Nanobody recognition of a bacterial Mur ligase C-terminal domain

The target is a bacterial protein containing a Mur ligase C-terminal domain, and the sequence used here may represent just one domain of it.

Target sequence: MPHRIEFAGEKGEVKFYDDSKGTNVDAVLRALQTFSSPVILLLGGRDKDGNFEALKPLLSEKTKQAILFGEARERIEPQISQSVPISKEATLKAAIQTAYRIAKPGDIVLLSPGCASFDEFSNYKERGNFFKEEVKNL

Starting nanobody: QVQLQESGGGLVQAGGSLRLSCAASGNISNIDFMGWYRQAPGKEREFVAGIEDGDTGYADSVKGRFTISRDNAKNTVYLQMNSLKPEDTAVYYCAALDDLTVLQYWGQGTQVTVSS

Structure prediction before any mutation:
């Protein structure tokens, strides 16, 4: 399914997945449960008053790093920072670049934003297509 | 298939208001994103406003002047356009995105003309 945990490419034995349709916290929970390898999670956009504390058990279990991006990053950070190492970036582009820099062979980079796309994009399809294109250019 | 029917365009003086409507019909059970784009003569189509998973977004050029809303019972999205300027003159298109197929559907467009 496009933008629903869609394989977006592989670089340096790091696999990238596009879950841009994941515009709420419940979708992020489901996406994280899909993977057994260490996950670098891209989380952010425009917050819809999400309860990101609900992610804490899966973040501590499965997530190597959370990279918070966009408008929501400052509101998300205090909810989860005890459970996972945090990086913050102003944009999705910067978040993708940071994810690639810290990734090791076998890692998963997962865009599952938990947020609306309107701070940088017109809809989730545009956000997902942007992610896939940036991965190609890494 | 999804059909989108726009209405509410017309001619208005600068500083005036218009309200656009877009009714969606057909296979709409998987439609979440609905929004408005516009195209002025000689320019590319640009995003104006959208609703996605209950949240709203606006282009910087219209923020504070335009308001998007949705009546789920009628499957209709509205664009209230206040404090209109001549640069708002364009054909306004309704758009809808199907979550399963990822196809974006377009209305026929409605002309908005703002005279100075």
């Amino acid at each position: 399914m496009p933008h629903r945990i869609e394989f977006a490419g592989e670089k340096g034995e790091v696999k990238f997945y596009d879950d841009s349709k994941g515009t709420n916290v419940d979708a992020v929970l489901r996406a994280l449960q899909t993977f057994s390898s260490p996950v670098i999670l891209l989380l952010g956009g425009r917050d819809k008053d999400g309860n990101f504390e609900a992610l804490k058990p899966l973040l501590s279990e499965k997530t190597k790093q959370a990279i918070l991006f966009g408008e929501a990053r400052e509101r998300i950070e205090p909810q989860i920072s005890q459970s996972v190492p945090i990086s913050k970036e102003a944009t999705l582009k910067a978040a993708i670049q940071t994810a690639y820099r810290i990734a090791k062979p076998g890692d998963i980079v997962l865009l599952s934003p938990g947020c609306a796309s309107f701070d940088e994009f017109s809809n989730y399809k545009e956000r997902g297509n942007f992610f896939k294109e940036e991965v190609k250019n890494l | 298939q999804v059909q989108l029917q726009e209405s509410g365009g017309g001619l208005v003086q600068a500083g005036g208001s218009l309200r656009l409507s877009c009714a969606a019909s057909g296979n709409i059970s998987n439609i979440d994103f609905m929004g408005w784009y516009r195209q002025a003569p000689g320019k590319e189509r640009e995003f104006v406003a959208g609703i996605e998973d209950g949240d709203t977004g606006y282009a910087d050029s219209v923020k504070g002047r335009f308001t998007i809303s949705r009546d789920n019972a009628k499957n209709t999205v509205y664009l209230q356009m206040n404090s209109l300027k001549p640069e708002d003159t364009a054909v306004y298109y309704c758009a809808a995105l199907d979550d399963l197929t990822v196809l974006q559907y377009w209305g026929q467009g409605t002309q908005v003309t703002v005279s100075s």

The site consists mostly of loops. The target's Phe118, Ser122 and Asn123 lead into a helix bearing Tyr124 and Lys125, while its Lys21, Thr23, Asn24, Arg46 and Lys48 supply polar groups and positive charge. Its amino terminus also contributes. Residues are numbered sequentially along each chain, without an antibody numbering scheme. Every structure and binding effect described here is computed, not measured. Each step mutates the incumbent, the best design so far, which is initially the starting nanobody.

1. F33E/E52L scores far below the incumbent. In the starting binder, Phe33 of CDR1 rests against target Phe118 and Asn123, while Glu52 of CDR2 hydrogen-bonds to target Ser117 and the backbone of Tyr124. The variant has no reliable bound model. Losing either the ring or the hydrogen-bonding carboxylate could be responsible.

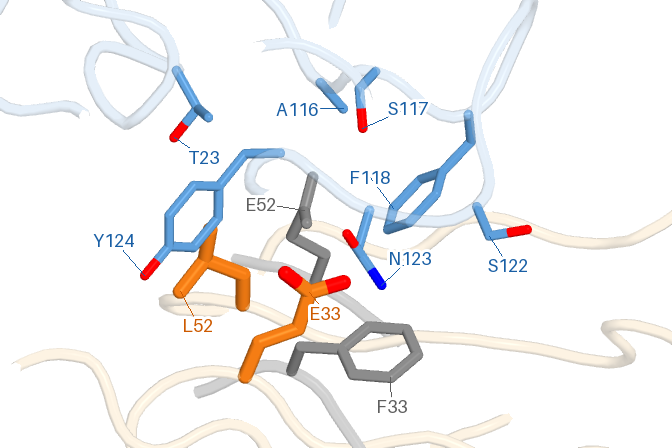
F33E/E52L near target Ser117, Phe118, Asn123 and Tyr124, with old side chains in gray, new ones in orange and target residues in blue. The close-ups each come from a single predicted structure, whose polar contacts are dashed; the description keeps to bonds found in a majority of the models.

2. D99L/Q104F is predicted to bind far worse. Asp99 of CDR3 forms a salt bridge with target Lys21 and a hydrogen bond with Tyr124, whereas binder Gln104 only grazes the site. The variant cannot be placed with confidence, plausibly because leucine can make neither polar interaction.

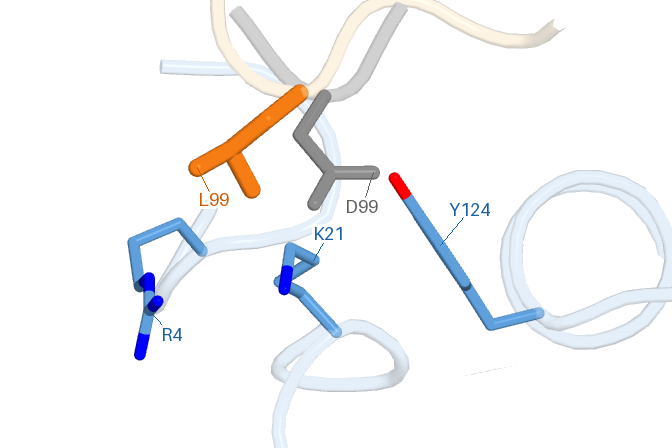
D99L beside target Arg4, Lys21 and Tyr124.

3. F33D/E52D underperforms severely in silico, and its binding geometry is uncertain. A charge replaces the binder's ring against target Phe118. The acid at position 52 survives but is one methylene shorter, and may no longer reach target Ser117 and Tyr124.

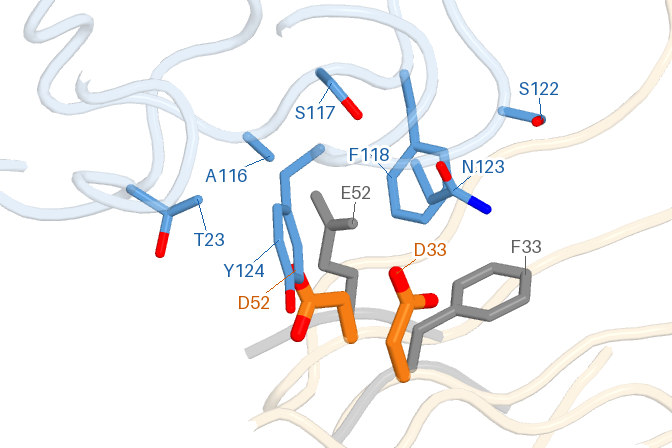
F33D/E52D laid onto the earlier design's pose, near target Ser117, Phe118 and Tyr124.

4. D53W/V102M is predicted to destabilize the complex greatly. Asp53 of CDR2 hydrogen-bonds to target Thr23 and pairs with Lys48, and Val102 of CDR3 lies against target Pro2 and Lys125. No dependable arrangement emerges for the variant. Tryptophan brings bulk and no charge to a polar patch, and methionine may fit less well than compact valine.

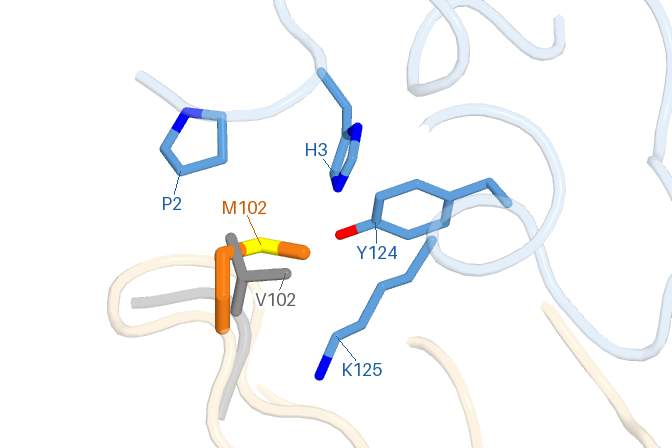
V102M among target Pro2, His3, Tyr124 and Lys125.

5. D98Y/L100H scores far below the incumbent and yields no trustworthy complex. Both original CDR3 residues have modest roles: Asp98 skims target Tyr124, and Leu100 leans on target Met1. These contacts do not readily explain so large a loss.

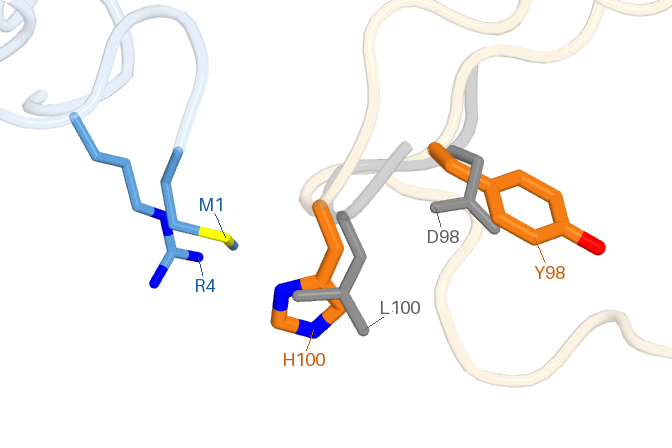
D98Y/L100H with target Met1 and Arg4.

6. F33H/D98R is inferior by the score. Binder His33 retains the packing against target Phe118 and Asn123, and Arg98 stays marginal. Elsewhere, binder Asp53 loses its salt bridge to target Lys48 and binder Asp99 its hydrogen bond to target Tyr124, while binder Asp32 engages target Lys21 and Tyr124. The exchange of polar contacts appears unfavorable overall.

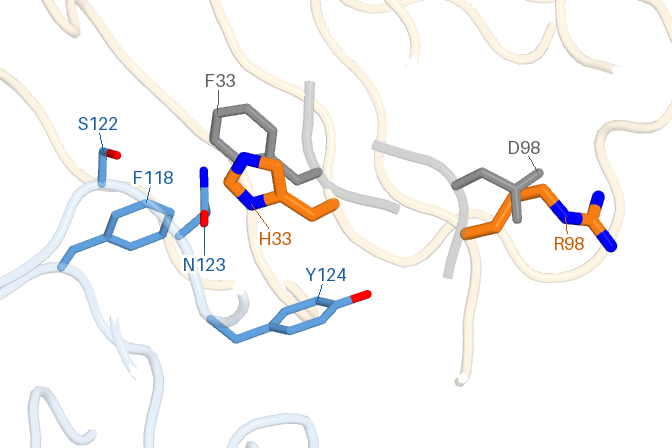
F33H/D98R near target Phe118, Asn123 and Tyr124.

7. D32Y/D99L is predicted to bind much worse, with no well-defined bound position. Asp32 of CDR1 only brushes target Lys21 in the incumbent, but binder Asp99 forms a salt bridge with it. Removing both acids may leave that lysine without a compensating charge.

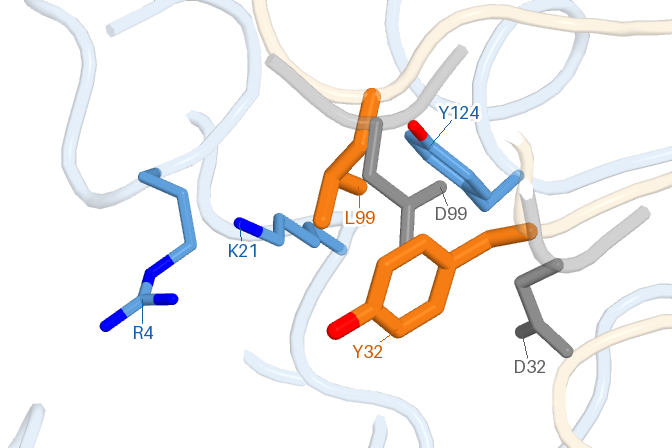
D32Y/D99L near target Arg4, Lys21 and Tyr124.

8. D98S/D99K underperforms by a wide margin in silico. CDR3 loses two acids and gains a positive charge where Asp99 pairs with target Lys21. Repulsion is a reasonable inference, although the modelled complex is too uncertain to show it.

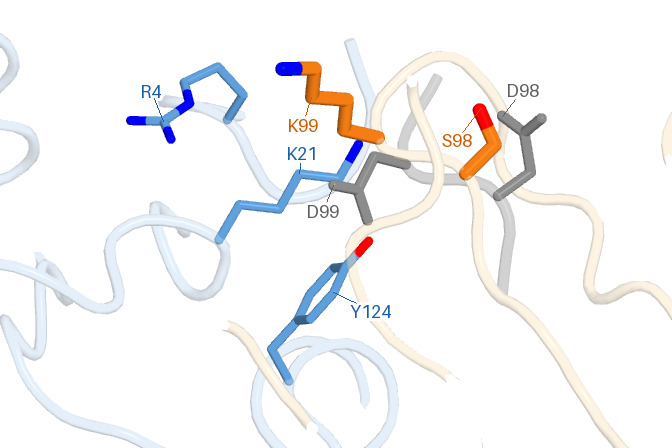
D98S/D99K beside target Arg4, Lys21 and Tyr124.

9. I51V/G57S is far inferior by the score and cannot be positioned reliably. Both original CDR2 residues lightly touch target Phe118, and Gly57 also approaches target Arg46. Such slight contacts leave the result unexplained, though the loop may need glycine's small size or backbone freedom.

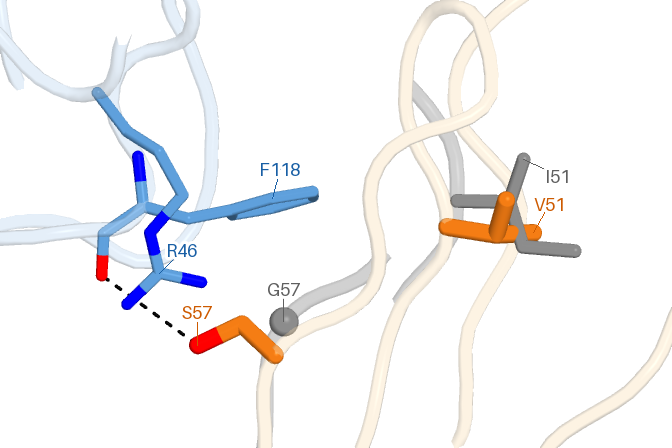
I51V/G57S near target Arg46 and Phe118.

10. F33Y/L100M scores above the incumbent, and both mutations are carried forward. Binder Tyr33 keeps the ring against target Phe118 and Asn123, and adds packing with Ser122 and a hydrogen bond to its backbone. Binder Met100 meets target Met1 as leucine did. The added hydroxyl is an attractive explanation, but this step does not separate the two mutations.

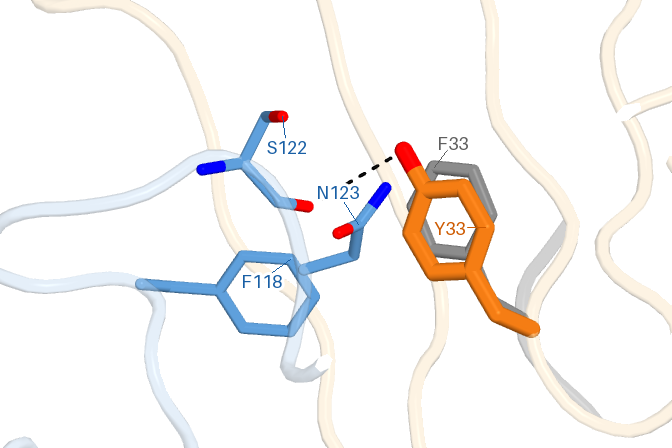
F33Y beside target Phe118, Ser122 and Asn123.

11. D53Q/L97T is predicted to bind far worse. Binder Gln53 keeps the hydrogen bond to target Thr23 but loses the interactions that the incumbent's Asp53 makes with target Asn24 and Lys48. In CDR3, Leu97 spans target Tyr124 and Lys125, whereas Thr97 reaches only the lysine. Binder Tyr33 also parts from target Phe118, and binder Asp99 loses its hydrogen bond to target Tyr124, which binder Asp32 now engages. Lost charge and reduced nonpolar surface may both matter.

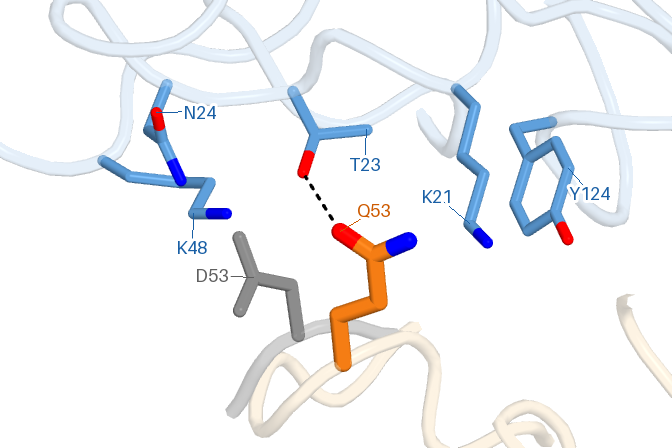
D53Q near target Thr23, Asn24 and Lys48.

12. T56M/L97E scores far below the incumbent, without a credible bound structure. Thr56 of CDR2 is peripheral at this stage, close to target Arg46 and Phe118. Glutamate at binder position 97 might seem a partner for target Lys125, but leucine's packing there and on Tyr124 suggests that the spot suits a hydrocarbon side chain.

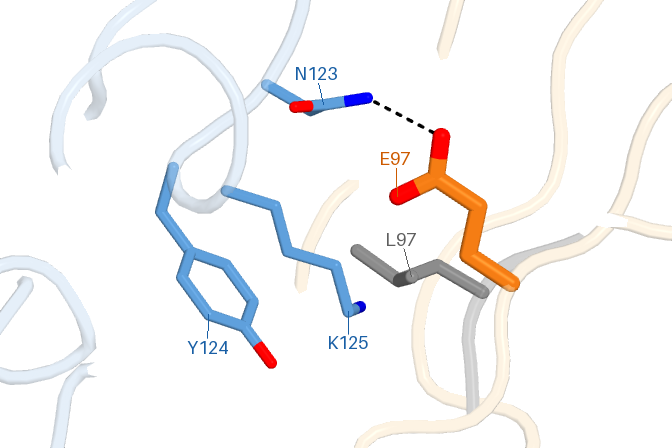
L97E beside target Asn123, Tyr124 and Lys125.

13. D32N/D53E underperforms in silico. Binder Asn32 gives up the salt bridge that Asp32 now makes with target Lys21. Binder Glu53 loses the hydrogen bonds to target Thr23 and Asn24 and scarcely contacts Lys48, suggesting that length matters as well as charge. Its neighbor Glu52 lets go of target Ser117 and Asn123, and a new hydrogen bond from binder Tyr37 to target Ser122 apparently does not compensate.

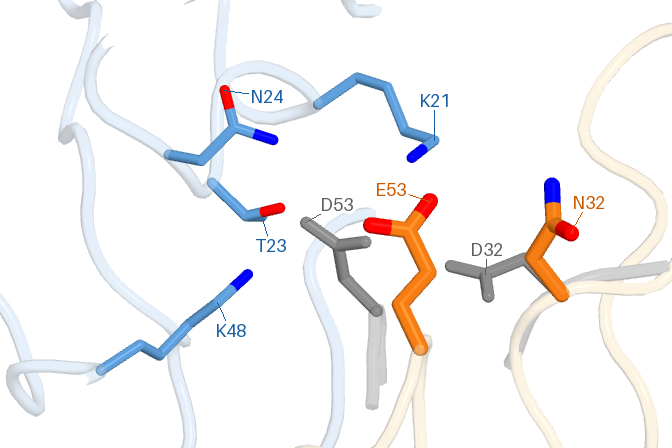
D32N/D53E among target Lys21, Thr23, Asn24 and Lys48.

14. L97I/Q104M is predicted to bind better and becomes the incumbent. Binder Ile97 lies against target Asn123 and Tyr124, where leucine met Tyr124 and Lys125, and binder Met104 stays at the fringe. Framework Tyr37 gains a hydrogen bond to target Asn123, and binder Val102 reaches target His3. Binder Asp53 adds packing with target Thr23 but loses its salt bridge to Lys48. Moving the branch point at position 97 may improve the fit, although neither mutation is tested alone.

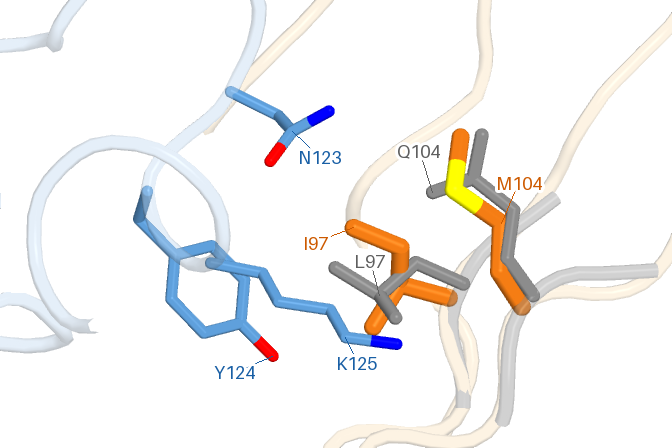
L97I/Q104M near target Asn123, Tyr124 and Lys125.

15. G57V/I97R is predicted to destabilize the complex severely, leaving its geometry unresolved. Arginine replaces the binder's nonpolar contact with target Asn123 and Tyr124 and could repel nearby Lys125. Valine may also crowd or strain CDR2 near target Phe118.

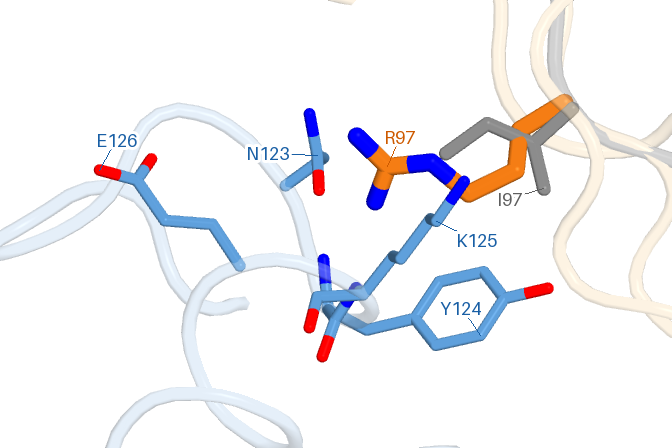
I97R laid onto the earlier design's pose, near target Asn123, Tyr124, Lys125 and Glu126.

16. Y33L/D53N is far inferior by the score. Binder Leu33 still meets target Phe118 and Asn123 but loses both interactions with Ser122. Binder Asn53, despite resembling aspartate in shape, holds neither target Thr23 nor Asn24. As in step 13, binder Glu52 loses its hydrogen bonds to target Ser117, hinting that the two CDR2 acids support each other.

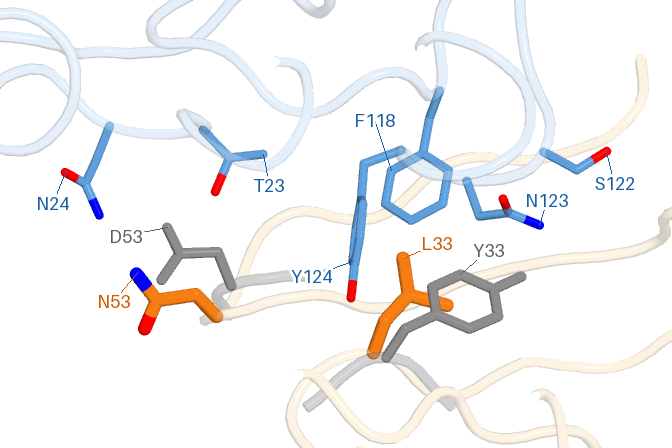
Y33L/D53N with target Thr23, Asn24, Phe118 and Ser122.

17. D55T/L103V outperforms the incumbent in silico, and both mutations are kept. Asp55 of CDR2 began with a salt bridge to target Arg46, but in the incumbent it only rests against Ala116. Binder Thr55 packs against both, so the charge seems dispensable by now. Position 103 of CDR3 has no persistent target contact before or after, and any contribution from it is presumably indirect.

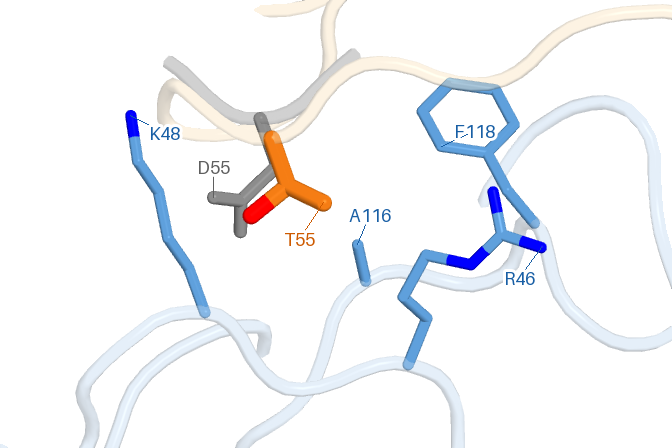
D55T beside target Arg46, Lys48, Ala116 and Phe118.

18. Y33S/T56L scores below the incumbent. Binder Ser33 forfeits tyrosine's contacts with target Phe118, Ser122 and Asn123 and merely grazes Tyr124. Binder Leu56 preserves a backbone hydrogen bond to target Arg46, while binder Asp53 loses its packing with target Thr23. The missing ring is a plausible cause, though its effect is not isolated.

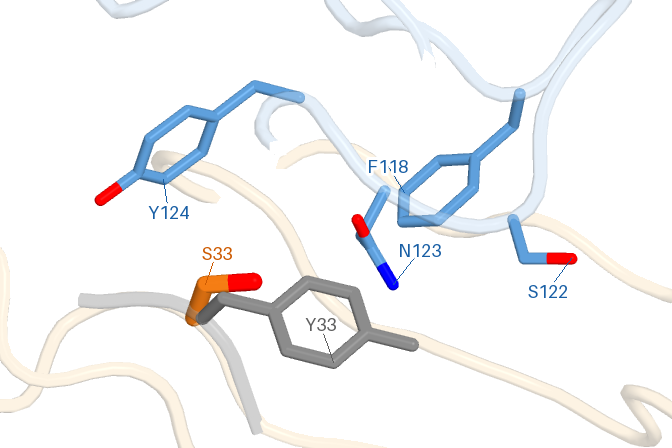
Y33S near target Phe118, Ser122, Asn123 and Tyr124.

The best design is that of step 17, which carries F33Y/D55T/L97I/L100M/L103V/Q104M. It is predicted to bind far better than the starting nanobody, and its interface is modelled with confidence.

Final nanobody: QVQLQESGGGLVQAGGSLRLSCAASGNISNIDYMGWYRQAPGKEREFVAGIEDGTTGYADSVKGRFTISRDNAKNTVYLQMNSLKPEDTAVYYCAAIDDMTVVMYWGQGTQVTVSS

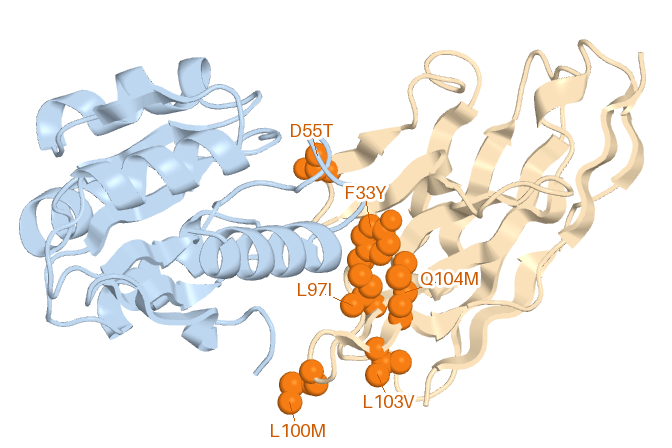
The whole final complex, with the target in pale blue, the binder in pale orange and side chains that differ from the start as orange spheres.

The predictions favor a binder that covers the target's Phe118 to Lys125 segment with aromatic and aliphatic side chains. Tyrosine at binder position 33 combines packing with a hydrogen bond to the target backbone, assisted by framework Tyr37 and Phe47. Position 97 suits a branched hydrocarbon such as isoleucine, and binder Met100 and Val102 extend the packing to the target's amino terminus.

They also favor three precisely placed binder acids: Glu52 for target Ser117 and Tyr124, Asp53 for target Thr23 and Asn24, and Asp99 for target Lys21 and Tyr124. Negative charge is not needed everywhere, since neutral threonine serves at position 55 beside target Arg46. The predictions argue against acidic or non-aromatic residues at binder position 33, polar or charged residues at 97, replacement of Gly57, and substitution of the three acids, even by close relatives at 52 and 53. Because every step changes two residues, each of these preferences remains an inference from paired mutations.